Researcher: The starting design is a nanobody against a DUF6894 domain-containing protein from Methylobacteriaceae.

The target sequence is MTHLYFHCGHSGELLLDYRGADVTDLKEARDRALAVARSVMETAYGHQDFSDWFVCVGDEDDEELMRVPFTSALPTLH

The nanobody sequence is QVQLQESGGGLVQPGGSLRLSCAASGLISSIYEMGWFRQAPGKEREFVAMILTKSDLADYADSVKGRFTISRDNGKNTVYLQMDSLKPEDTAVYYCAAVSGFSPDFYEVNGDTSWGQGTQVTVSS

Here is the predicted structure of the unmutated complex.
């Protein structure tokens, strides 16, 4: 179990996640970051540009472990 | 630009072990994940394992869970793949990968991935 924080960022600002979540592996961390991005985009009712938004995944020491663009949570064409 | 150097491949019998190494150099400051993919003859390259460069969080393909272990060197840009209980179906060229962007699907190759030259692993009687 590792406790991580899933902050949202855009335009040089960071919207902090004060609660965080426990994850057991990298797959769970990635899945949660994508879910956070999806949730935020769904509340915008489809009329906001998220092209410069991202989820910044950090540990308890504020080390940035990965950065997940919101656009990565959109469906991909095959 | 990132350069990746793999080593540790070879020929082993079923049930044997190998340890692969991959050292990264060059423009490495934006690399979040490093790991391993493999490609058997006539098949597409498939995901094997991935680890964060700044944490021990890792992920594995189902086919290797419990047999393979990915790890990283503290403060260095080197990752290792310990392969135990090897099977003939593990025979492939193993490629080190370094990912500078985010890919939502570990099983697909994308343009944000830097690749090593590959190292051959052969598991045969």
């Amino acid at each position: 179990m590792t406790h991580l924080y899933f902050h949202c960022g855009h335009s040089g600002e960071l919207l902090l996640d004060y609660r965080g979540a426990d994850v057991t592996d990298l797959k769970e961390a990635r899945d949660r970051a994508l879910a956070v991005a999806r949730s935020v985009m769904e509340t915008a009712y489809g009329h906001q540009d998220f092209s410069d938004w991202f989820v910044c995944v950090g540990d308890e020491d504020d080390e940035e472990l990965m950065r997940v663009p919101f656009t990565s949570a959109l469906p991909t064409l095959h | 630009q990132v350069q990746l150097q793999e080593s540790g491949g070879g020929l082993v019998q079923p049930g044997g072990s190998l340890r692969l190494s991959c050292a990264a150099s060059g423009l490495i400051s934006s690399i979040y994940e490093m790991g391993w993919f493999r490609q058997a003859p006539g098949k597409e390259r498939e995901f094997v394992a991935m680890i964060l460069t700044k944490s021990d969080l890792a992920d594995y393909a189902d086919s290797v869970k419990g047999r393979f272990t990915i790890s990283r060197d503290n403060g260095k840009n080197t990752v290792y793949l310990q392969m135990d209980s090897l099977k003939p179906e593990d025979t492939a060229v193993y490629y080190c990968a370094a990912v500078s962007g985010f890919s939502p699907d570990f099983y697909e190759v994308n343009g944000d991935t830097s690749w090593g030259q590959g190292t051959q692993v052969t598991v045969s009687s």

How does it sit?

Modeller: Every structure and outcome here is a computed prediction, with nothing measured. Numbering is sequential along each chain, not by an antibody scheme.

The binder covers a target helix bearing L26 and R30, and a strand running from L65 to P69. In CDR1, Y32 lies along that strand and hydrogen-bonds to target E64, while E33 forms a salt bridge with target R30. In CDR2, M50, L52 and L57 gather around target L26, and K54 pairs with target E63. In CDR3, F102 rests between helix and strand, with S103 and F106 also meeting target R30.

Researcher: Is the A58L candidate a stronger or weaker binder than the start, our baseline?

Modeller: Weaker, in the prediction. This CDR2 residue hydrogen-bonds to target L26 backbone to backbone, and leucine keeps that bond without adding packing. Binder D59 also ends up near target D25, so repulsion between the acids may contribute.

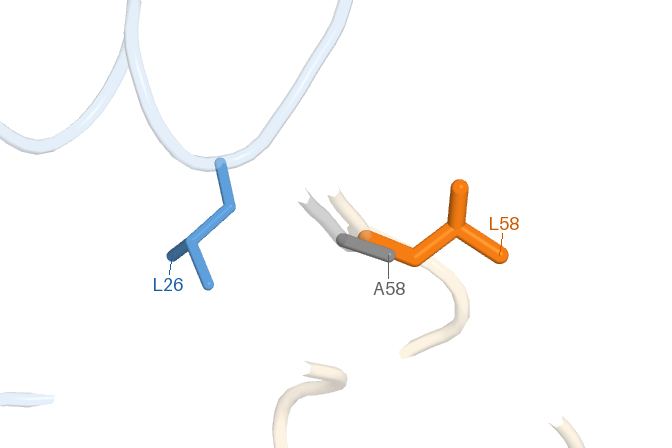
A58L beside target L26, with the old side chain gray, the new one orange and target residues blue. Only one of the repeated predictions is pictured each time, with dashes for its possible hydrogen bonds; only those that persist from model to model count as bonds in the text.

Researcher: Does L52Y make the binder stick better?

Modeller: No, predicted binding is far worse. Leucine nestles against target L26 and L65, whereas the tyrosine candidate has no reliable placement. A large ring with a polar tip probably fits poorly between those greasy side chains.

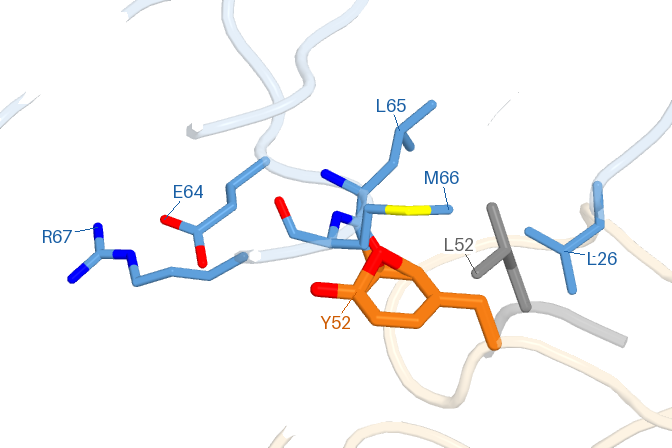
L52Y with target L26 and the stretch from E64 to R67.

Researcher: Should Y32E, A58G and F102E together keep, gain or lose binding?

Modeller: They are expected to lose binding. E32 gives up the hydrogen bond to target E64 and sets a like charge beside it. G58 only grazes target L26, and E102 abandons phenylalanine's contacts with target R30, L34, V68, P69 and S72. The binder shifts, and its D105 replaces E33 as the salt-bridge partner of target R30. No single change can be assigned the loss.

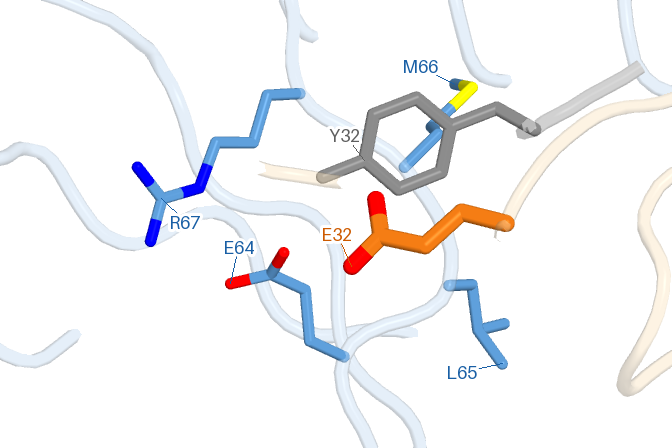
Y32E with target E64, L65, M66 and R67.

Researcher: How does L52S compare with the baseline?

Modeller: It probably underperforms. Serine scarcely reaches target L26 and L65, and binder K54 takes over from S55 against the latter. A small polar side chain seems to leave this hydrophobic spot underfilled.

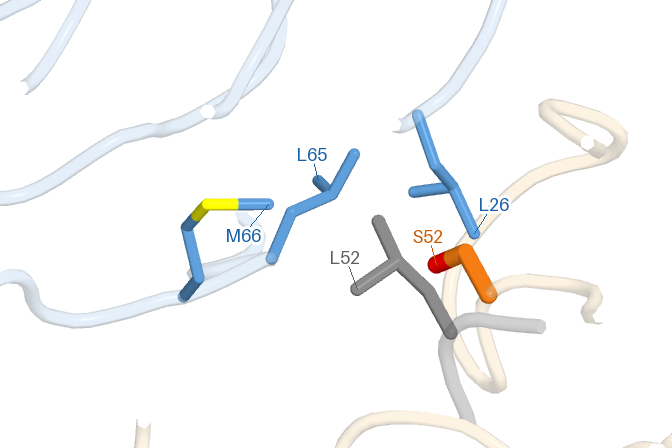
L52S with target L26, L65 and M66.

Researcher: Is the E33H candidate going to bind worse?

Modeller: Yes, far worse by prediction. Glutamate forms a salt bridge with target R30, and with histidine no dependable complex emerges. Histidine is mostly neutral, so the missing negative charge is a plausible cause.

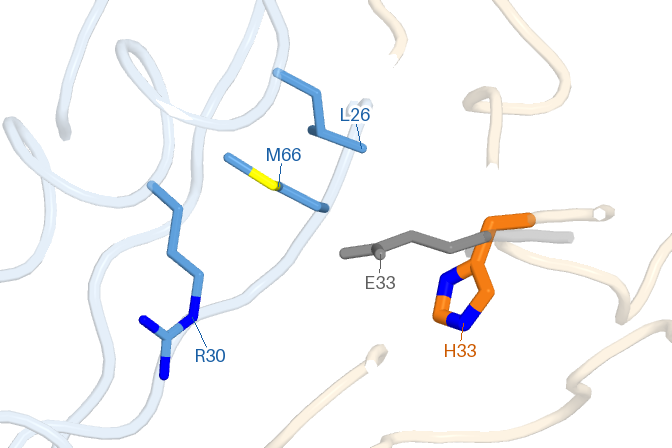
E33H with target L26, R30 and M66.

Researcher: Is L57T stronger or weaker than the baseline?

Modeller: Much weaker, as modelled. This CDR2 leucine lies against target V23, D25 and L26, and the threonine candidate finds no convincing position. Shorter and more polar, threonine probably cannot cover the same surface.

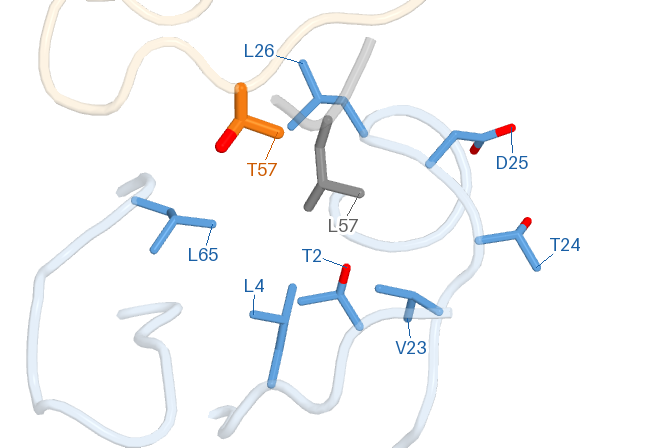
L57T with target V23 through L26, and L65.

Researcher: Does L52G improve the grip?

Modeller: No, predicted binding falls sharply. Glycine removes the side chain that meets target L26 and L65, and the binder's placement becomes uncertain. With tyrosine and serine also faring badly, the site appears to need a medium-sized hydrophobic residue.

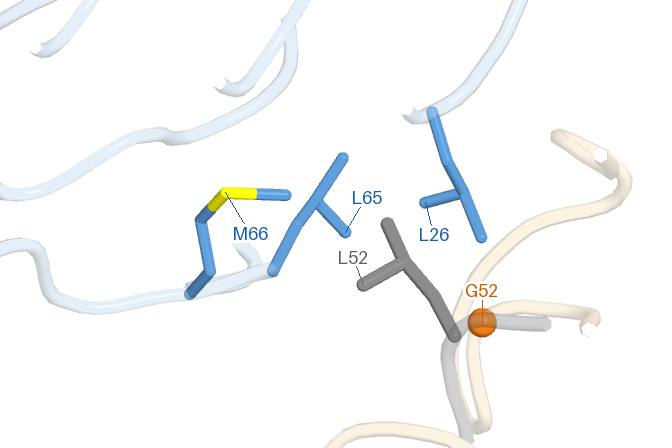
L52G with target L26, L65 and M66.

Researcher: Do L52F, K54L and F102W together keep, gain or lose binding?

Modeller: They are likely to lose a great deal. No trustworthy arrangement emerges, so there are no new contacts to read. The candidate enlarges two packing residues and removes the charge that pairs with target E63. Crowding or the missing salt bridge could be responsible, but the effects cannot be separated.

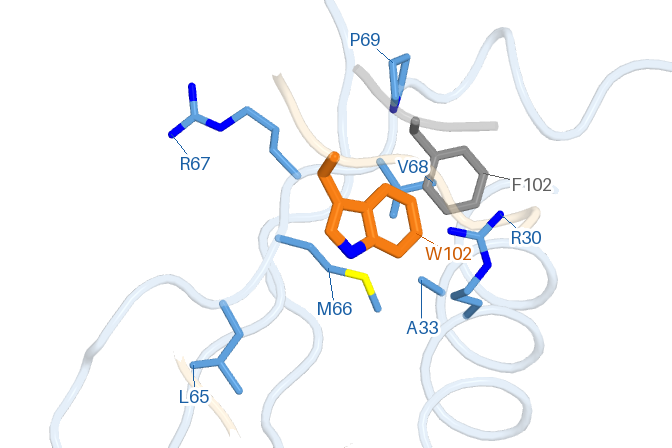
F102W laid onto the earlier design's pose, with target residues including R30, V68 and P69.

Researcher: How do S55E, D59E and F102R together affect the binder?

Modeller: They probably underperform the baseline. E55 still touches target L65 but lies near the binder's own acid at position 59, where glutamate now rests against target L26 and K27. R102 makes no lasting target contact, and the binder shifts, losing the hydrogen bond from its S103 to target R30. Arginine may be ill suited to a largely hydrophobic patch beside another arginine, though it is not tested alone.

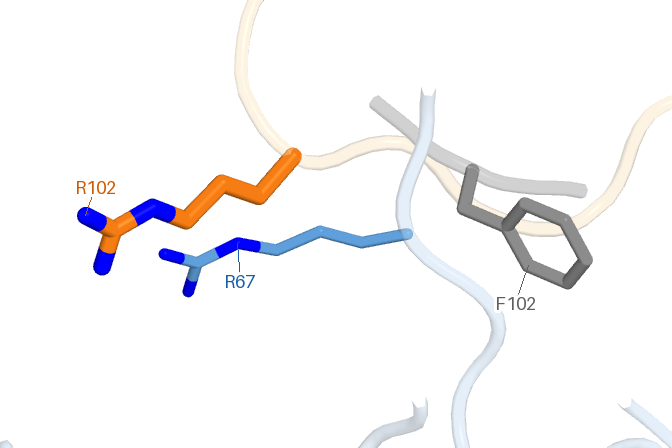
F102R near target R67, with the old binder laid onto the new pose.

Researcher: Is D59E by itself going to bind worse?

Modeller: No, about equally in the prediction. Aspartate only brushes target L26 and K27, while the longer glutamate leans on target K27 and hydrogen-bonds to its backbone. The added contact brings no clear benefit, so the starting design remains the baseline.

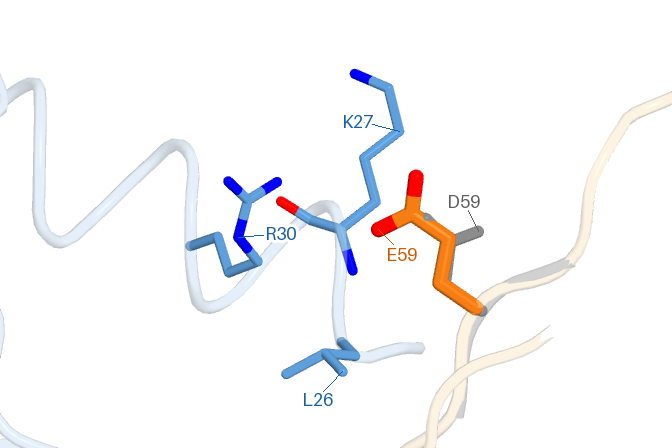
D59E with target L26, K27 and R30.

Researcher: Is a candidate with T53V, S103V and E108N stronger or weaker?

Modeller: Stronger, by prediction, and it becomes the baseline with all three changes. Position 53 in CDR2 and position 108 in CDR3 have no steady target contact before or after, and V103 keeps serine's backbone hydrogen bond to target R30. The differences appear in other binder residues. P104 gains a backbone hydrogen bond to target R30 and touches target S72, D59 settles against target L26, and F106 leaves it. The loops may be seated more favorably, but no one change can take the credit.

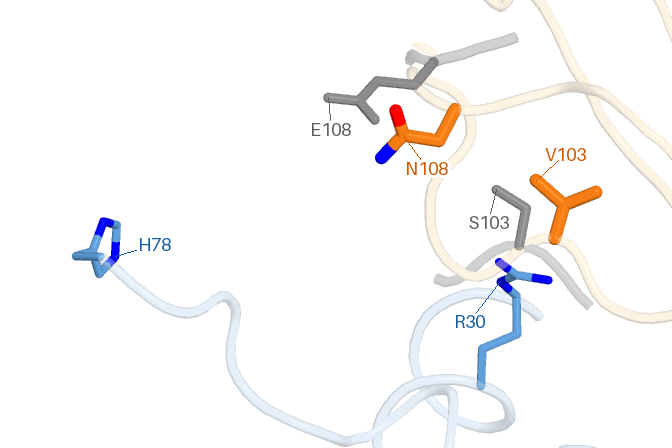
S103V and E108N with target R30 and H78.

Researcher: Does A58T make this new baseline stick better?

Modeller: No, predicted binding is far worse. The backbone bond to target L26 survives, but over in CDR3, V103 loses its hydrogen bond to target R30. Since leucine also hurts here, extra bulk may disturb the binder's seating, although the contacts do not fully explain so large a drop.

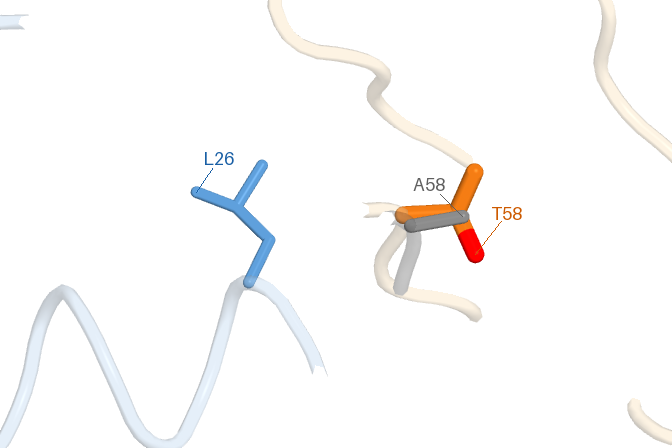
A58T beside target L26.

Researcher: Should Y32L keep, gain or lose binding?

Modeller: It is likely to lose binding. Leucine still lies against target E64, L65 and M66, but cannot make tyrosine's hydrogen bond to the glutamate. The binder shifts, and its F102 parts from target R30, L34 and S72. Tyrosine may help position the wider interface.

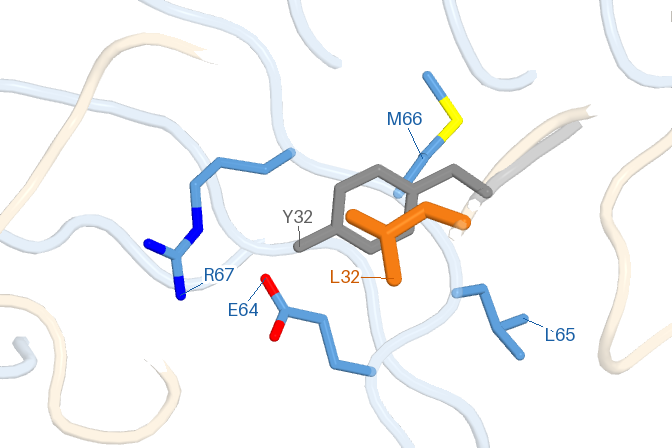
Y32L with target E64 through R67.

Researcher: How do L52M, V103I and D105N together compare with the baseline?

Modeller: They probably underperform it by a wide margin. M52 retains target L26 and L65 and adds M66, I103 keeps the backbone bond to target R30, and N105 loses aspartate's faint touch on that arginine. Binder Y32 stops packing against target E64, and P104 leaves target S72. These modest differences explain little, and the responsible change is unclear.

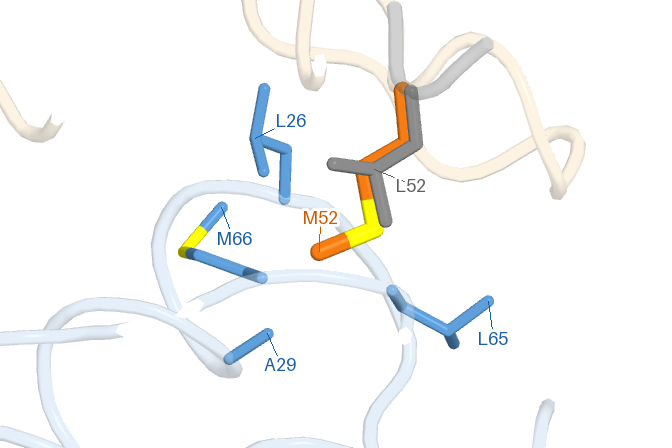
L52M with target L26, A29, L65 and M66.

Researcher: Is K54S going to bind worse?

Modeller: Yes, the predicted loss is large. Serine still touches target E63 and hydrogen-bonds to it, but lysine's salt bridge is gone. This acidic target loop seems to favor a positive partner over a neutral donor.

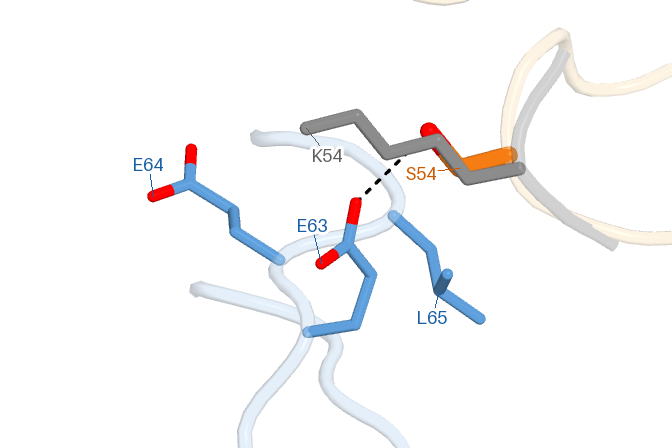
K54S with target E63, E64 and L65.

Researcher: Is Y32H stronger or weaker than the baseline?

Modeller: Weaker, as computed. Histidine stays against target L65 and M66 but loses both packing and hydrogen bonding with target E64. Leucine lacks that bond too, which suggests that tyrosine's reach and hydroxyl matter.

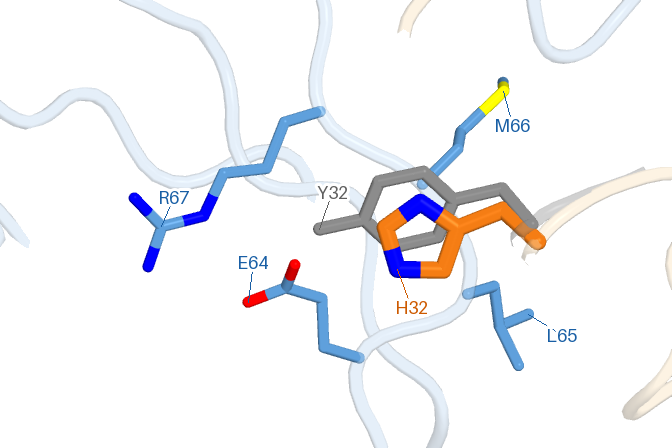
Y32H with target E64 through R67.

Researcher: Does F106Y make the binder stick better?

Modeller: Yes, it improves predicted binding and is carried forward. In the baseline, this CDR3 phenylalanine has no steady target contact, whereas tyrosine rests against target R30. Binder P104 loses its touch on target S72. Aromatic rings pair well with arginine's flat charged group, and the hydroxyl may suit the polar surroundings, though no new hydrogen bond appears.

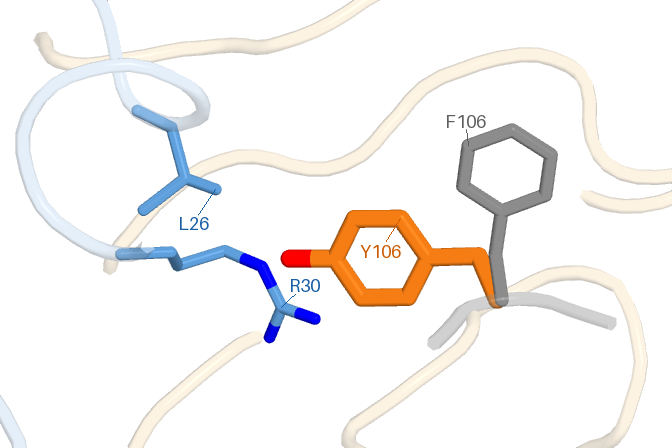
F106Y with target L26 and R30.

Researcher: Which design comes out best overall?

Modeller: The one carrying T53V, S103V, F106Y and E108N. It is predicted to bind far better than the start, with moderate confidence in the modelled interface.

Its sequence is QVQLQESGGGLVQPGGSLRLSCAASGLISSIYEMGWFRQAPGKEREFVAMILVKSDLADYADSVKGRFTISRDNGKNTVYLQMDSLKPEDTAVYYCAAVSGFVPDYYNVNGDTSWGQGTQVTVSS

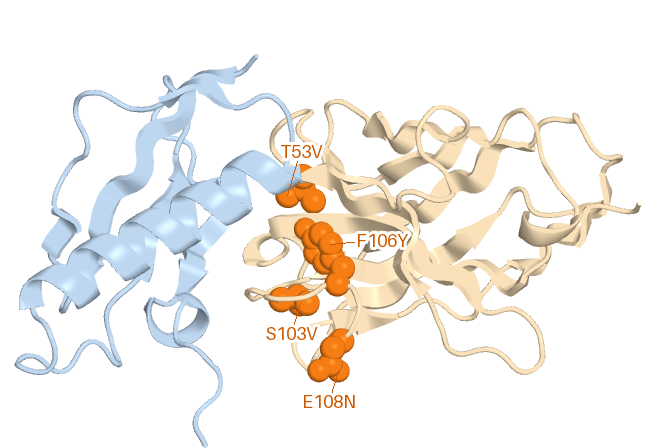
The final complex, with the target pale blue, the binder pale orange and side chains that differ from the start as orange spheres.

Researcher: What does this target want from a binder?

Modeller: The predictions favor hydrophobic cover around target L26 and L65, with leucines at binder positions 52 and 57. They favor a small alanine at 58, whose backbone bonds to target L26. Along the target's acidic loop, they favor Y32 hydrogen-bonding to E64 and a positive K54 opposite E63.

Target R30 is the other focus, receiving backbone hydrogen bonds from binder V103 and P104 and packing from Y106. Binder E33 looks worth keeping, although its starting salt bridge is not among the final contacts. Binder F102 spans the patch around target L34, V68 and P69, and every candidate replacing it fares worse, always with other changes present. Binder position 59 accepts aspartate or glutamate.

The predictions argue against tiny, polar or aromatic residues at binder position 52, a short polar one at 57, added bulk at 58, and removing the charge at 33 or 54 or the tyrosine at 32.